Designing a minibinder for a bacterial RNA methyltransferase

The target is a bacterial RNA methyltransferase, possibly a single domain of it.

Target sequence: MVQRIAALLPDAEQRRMFGGRAFFADGNMLVCVRKDESLMVRVGAADYEAALAEPGVGPCDGTGRPMRGWVVVRPASLEGDALAHWVGRASAFVATLPPK

Starting binder sequence: MEEAKRLLLRRVRRHVSEEDAERARRIIDAMEAQGADPDLIEYFIAYALKLTAEYARGDPKARSELREQLSDFAKPYLGE

This is the structural model for those sequences.
């Protein structure tokens, strides 16, 4: 999955993170491929509820409460064009942020 | 988040080392200074707490994962 995302984001900076690999644009994290091949996706607070309603999507809740603006997508929900869809949503949100 | 940060640093100091606790503090401070998403900073803290607890119970995989997080992930924040 990491190579598929790298092809979608050729200019993204990659960092190892939590046994996985995170992708950054202008200092802002877009997505992180987690150790179990699930995808942590930054969608932003405004898109959060809509993203959660999609199949195979759950909250990112390792803090003891949900991280509003971040979702986790199951590997089964990332087949075919779905990966590009989720990477595109992260890219669209991060493009609204100032560079770091 | 300040409570979670203090807990992490106390736990790393107690179960891992003073050096690793200081490095964790420097990472969190740098993430804040560079405007990282506060939820991402809390995610880092929570995951590091989990790894520290697993390390304290003797899980060798947790040790290497914690050290990776305190080195490879942190390098851009610490200018290394």

All structures here are modeled, and every effect on binding is a prediction, not a measurement.

The first trial is Gly35Ser, in a binder loop where the glycine backbone hydrogen-bonds to target Lys100. What does adding a small polar side chain do?

Result: The mutation is computed to be strongly favorable and is kept. Ser35 only grazes Lys100, but the binder shifts: its Asp37 trades a hydrogen bond to target Trp70 for one to the Met29 backbone, and its Asp39 settles against target Arg42. The gain probably comes from this reseating.

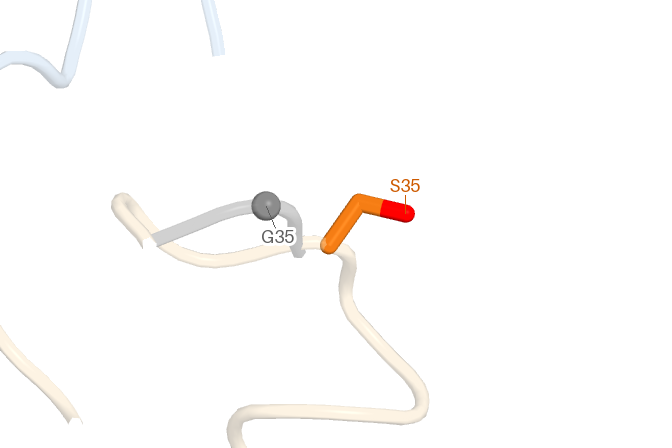
Gly35Ser, with no target residue near enough to draw; close-ups show the old side chain in gray, the new in orange and target residues in blue. Here and below, any dashes link polar atoms that lie close in one sampled model; the description keeps to bonds found in a majority of the models.

Phe44, in the binder's third helix, only brushes target Phe18. How does Phe44Val compare with the best design so far?

Result: It is computed to be very unfavorable. Valine contacts Phe18, but binder Leu40 loses target Met29 and binder Glu42 loses target Met67. The large ring may support its neighbors.

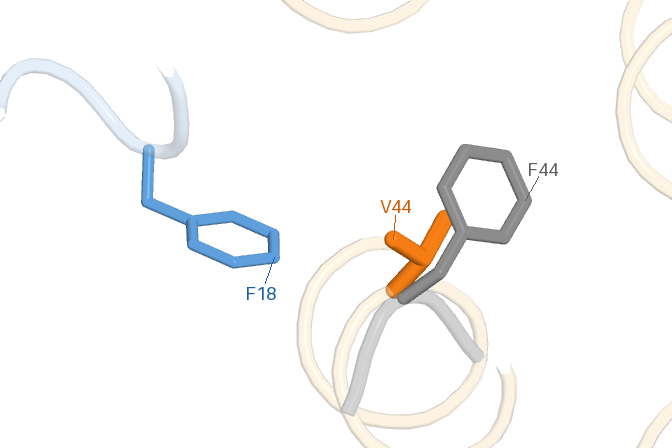
Phe44Val beside target Phe18.

Binder Glu42 rests against target Met67, and Glu65, in the fourth helix, forms a salt bridge with target Lys35. What follows from Glu42Lys + Glu65Ser?

Result: The pair is computed to be highly unfavorable. Lys42 hardly reaches Met67, and Ser65 has no lasting target contact. Removing acids near a basic surface may be the cause, though neither mutation is tested alone.

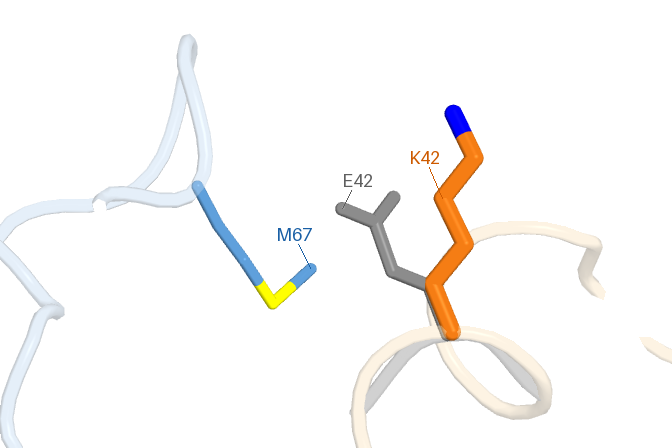
Glu42Lys beside target Met67.

Asp72, in the binder's fourth helix, lies against target Arg16 and forms a salt bridge with it. What happens with Asp72Gly?

Result: The change is computed to be strongly unfavorable. The salt bridge disappears and the binder shifts, pulling its Asp37 off target Asn28 and Met29. The charge pair likely anchors this end, and glycine may also loosen the helix.

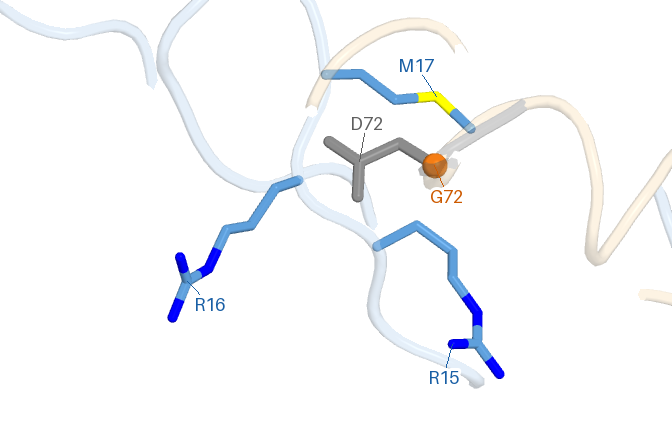
Asp72Gly near target Arg15, Arg16 and Met17, with the old binder overlaid on the new pose.

Asp39, in the binder's third helix, forms a salt bridge with target Arg42, hydrogen-bonds to Trp70 and touches Met67. How does Asp39Val fare?

Result: Valine is computed to be very unfavorable. It still lies against Arg42 and Trp70 but makes neither polar bond, suggesting that contact alone cannot replace the carboxylate.

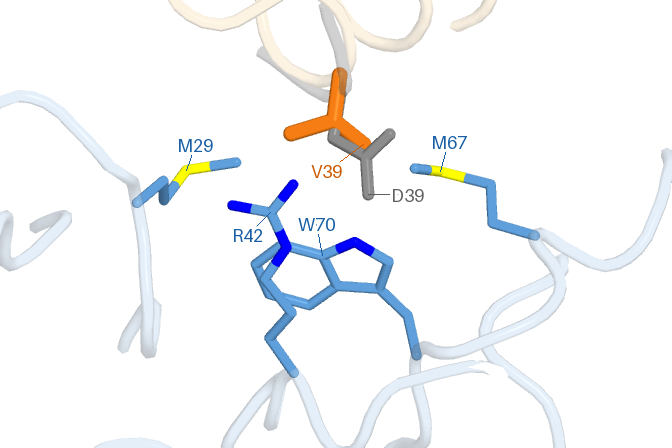
Asp39Val among target Met29, Arg42, Met67 and Trp70.

Pro76, in the binder's fourth helix, skims target Arg15. What does Pro76Asp do?

Result: It is computed to be about neutral and is not kept. Aspartate only grazes target Arg15, Arg16 and Met17. It forms no salt bridge, which may be why the nearby positive charges bring no benefit.

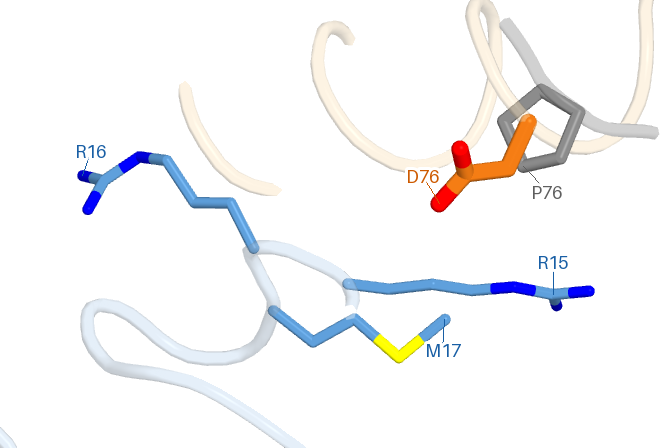
Pro76Asp near target Arg15, Arg16 and Met17.

Binder Tyr43, in the third helix, nestles among target Phe18, Met40, Cys60 and Met67, while binder Asp72 pairs with target Arg16. What is the effect of Tyr43Lys + Asp72Ser?

Result: Together they are computed to be highly unfavorable. Lys43 loses Cys60, Ser72 bonds to the Arg16 backbone in place of the salt bridge, and the binder shifts. A charge in a hydrophobic patch and a lost charge pair could each contribute.

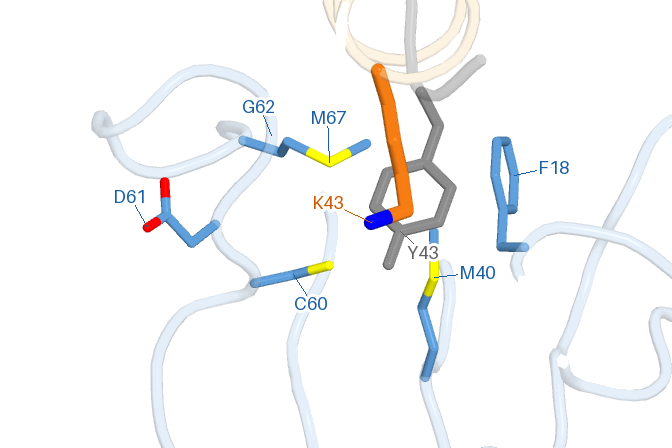
Tyr43Lys among target Phe18, Met40, Cys60 and Met67.

Leu40, in the binder's third helix, sits against target Phe18, Phe24 and Met29. How does Leu40Ala compare?

Result: Alanine is computed to be strongly unfavorable. It scarcely reaches those residues, and binder Tyr47 loses its hydrogen bond to the target Phe18 backbone. A methyl group probably leaves this hydrophobic pocket underfilled.

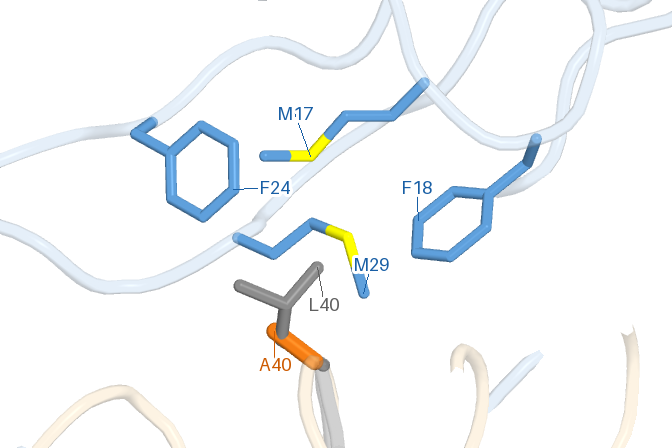
Leu40Ala facing target Met17, Phe18, Phe24 and Met29.

Phe73, in the binder's fourth helix, contacts target Met17 and Phe18. What comes of Phe73Met?

Result: The swap is computed to be very unfavorable, despite some new contacts elsewhere. Methionine keeps Met17 but loses Phe18, so a flat, rigid ring seems to fit better than a flexible chain.

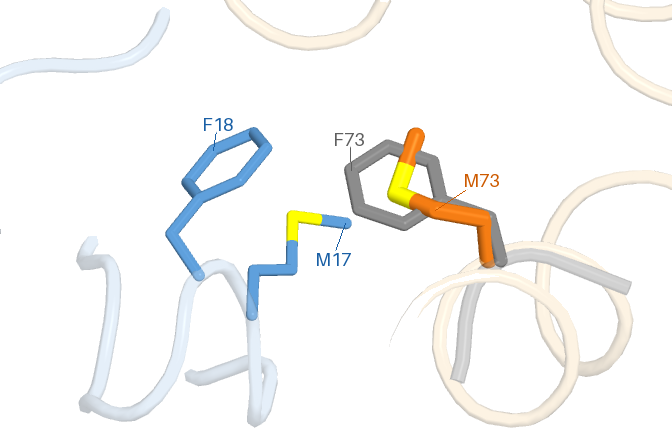
Phe73Met beside target Met17 and Phe18.

Asp37, in the binder loop, touches target Asn28, hydrogen-bonds to the Met29 backbone and forms a salt bridge with Arg42. What does Asp37Leu do?

Result: It is computed to be highly unfavorable, and the binder can no longer be placed reliably on the target. The new contacts are therefore unknown, but leucine's side chain can supply neither polar bond.

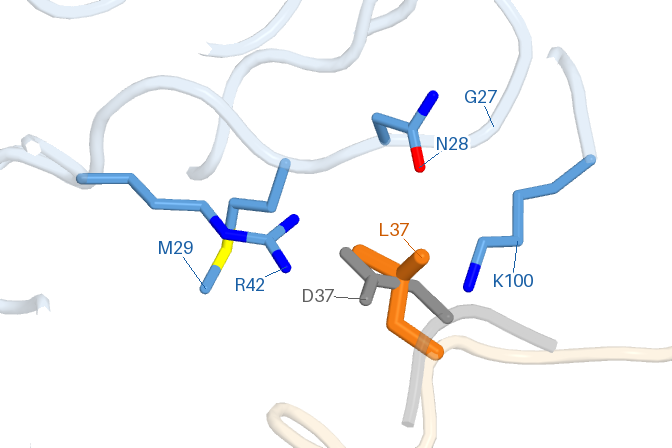
Asp37Leu near target Asn28, Met29 and Arg42.

Binder Asp39 bonds to target Arg42 and Trp70. How does the bulkier Asp39Ile fare?

Result: Isoleucine is computed to be strongly unfavorable. It touches target Met67 and Trp70 but loses Arg42. As with valine, hydrophobic contact apparently cannot repay the missing polar bonds.

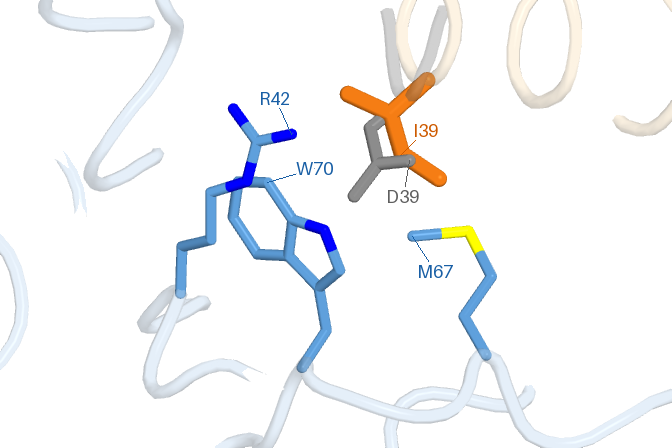
Asp39Ile among target Arg42, Met67 and Trp70.

Asp37Glu keeps the charge with which the binder loop meets target Arg42 and the Met29 backbone, and adds one carbon. What does the extra length do?

Result: The mutation is computed to be very unfavorable. Glutamate retains both bonds and reaches target Lys100, but binder Asp39 sits less snugly against target Arg42 and Met67. The longer chain may disturb its neighbor's fit.

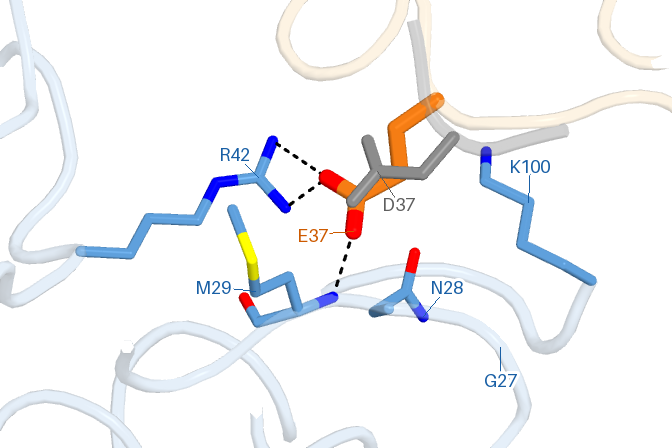
Asp37Glu near target Asn28, Met29, Arg42 and Lys100.

Asp39Gln puts a longer, neutral amide where the binder's acid meets target Arg42 and Trp70. How does it compare?

Result: This is computed to be highly unfavorable. Glutamine hydrogen-bonds to both and to the target Arg68 backbone, but the salt bridge is gone, and binder Asp37 loses target Asn28 and Met29. All the replacements point to a preference for a short, charged side chain.

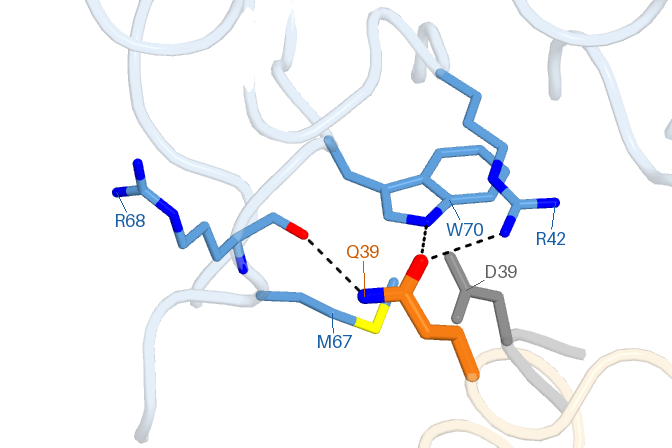
Asp39Gln among target Arg42, Met67, Arg68 and Trp70.

Leu49, in the binder's third helix, has no regular target contact, and binder Pro76 skims target Arg15. What happens with Leu49Arg + Pro76Ile?

Result: The pair is computed to be favorable and joins Ser35 in the best design so far. Arg49 reaches target Thr63, and Ile76 lies against Arg15. Either added contact could help, as could removing a proline from a helix; the trial cannot separate them.

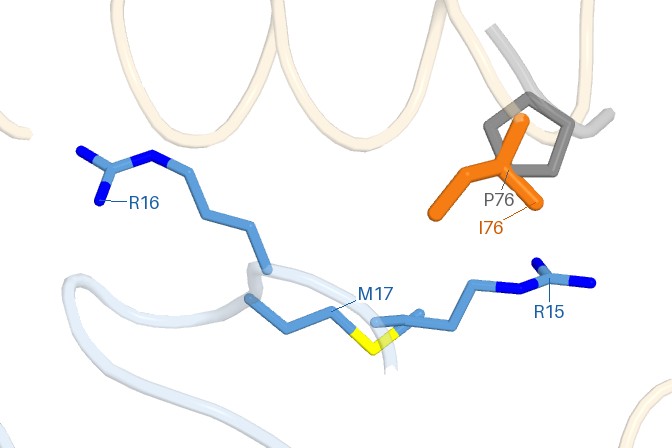
Pro76Ile near target Arg15, Arg16 and Met17.

Gln69, in the binder's fourth helix, rests against target Phe18. What does shortening it through Gln69Asn do?

Result: Asparagine is computed to be favorable and is carried forward. It keeps the contact and hydrogen-bonds to the Phe18 backbone. Glutamine makes that bond in some other designs, so the shorter amide may simply hold it more consistently.

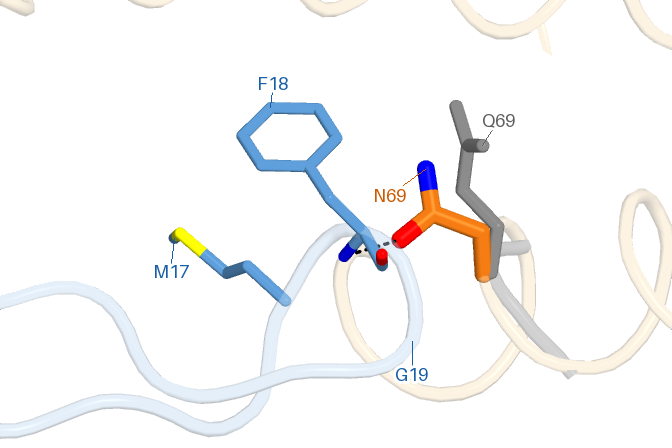
Gln69Asn beside target Met17, Phe18 and Gly19.

Binder Phe44 lightly touches target Phe18. How does Phe44Val fare now that the binder carries Arg49, Asn69 and Ile76?

Result: It is again computed to be strongly unfavorable. Valine contacts Phe18, but binder Tyr47 loses its backbone hydrogen bond to that residue and binder Arg49 loses target Thr63. This again suggests a supporting role for the ring.

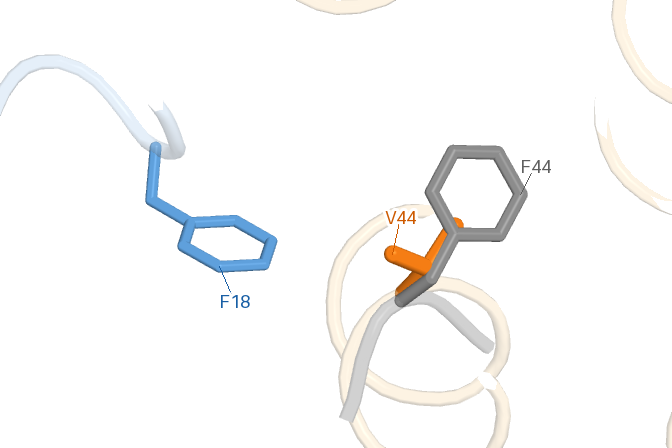
Phe44Val next to target Phe18.

Binder Leu40 now contacts target Met17, Phe18, Phe24 and Met29. What does the larger Leu40Tyr do?

Result: Tyrosine is computed to be very unfavorable. It hydrogen-bonds to the backbone of target Gly27 and Met29 but leaves Met17 and Phe18, while binder Asp37 loses its bond to Met29. Taken with alanine, this suggests a pocket sized for leucine.

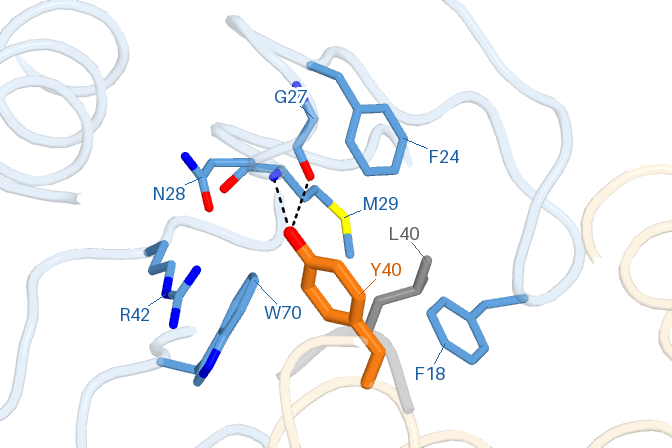
Leu40Tyr among target Phe18, Phe24, Gly27, Met29 and Trp70.

The best design overall carries Gly35Ser + Leu49Arg + Gln69Asn + Pro76Ile. It is computed to be far more favorable than the start, with a confidently modeled interface.

Final binder sequence: MEEAKRLLLRRVRRHVSEEDAERARRIIDAMEAQSADPDLIEYFIAYARKLTAEYARGDPKARSELRENLSDFAKIYLGE

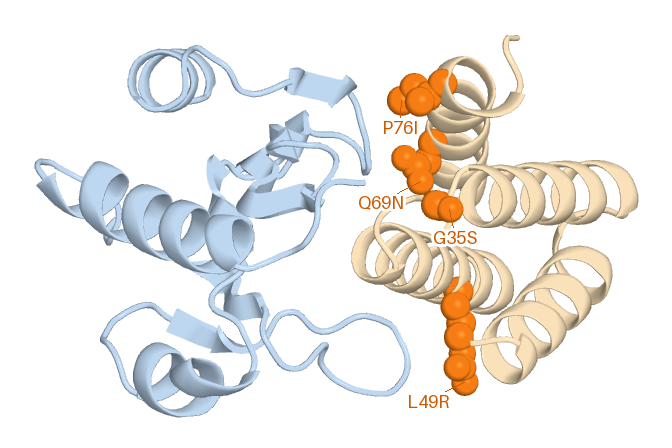
The final complex, with the target in pale blue, the binder in pale orange and side chains that differ from the start as orange spheres.

The predictions favor a binder that covers the hydrophobic patch around target Phe18 with well-fitted side chains: leucine at binder position 40, phenylalanine at 73 and probably tyrosine at 43, with Phe44 as likely support. Binder Tyr47 and the short amide of Asn69 hydrogen-bond to the Phe18 backbone.

Around that patch, the predictions favor acids that pair with the target's basic residues: aspartates at binder positions 37 and 39 for Arg42, and at 72 for Arg16. Binder Glu65 and Glu68 add salt bridges to target Lys35 and Arg16, though their individual value is untested. Serine is preferred to glycine at binder position 35, and Arg49 and Ile76 are favored as a pair.

The models argue against neutralizing those aspartates, lengthening Asp37, shrinking or enlarging Leu40, and giving up the rings at binder positions 44 and 73. Here, a new contact that displaces established ones tends to come with weaker predicted binding.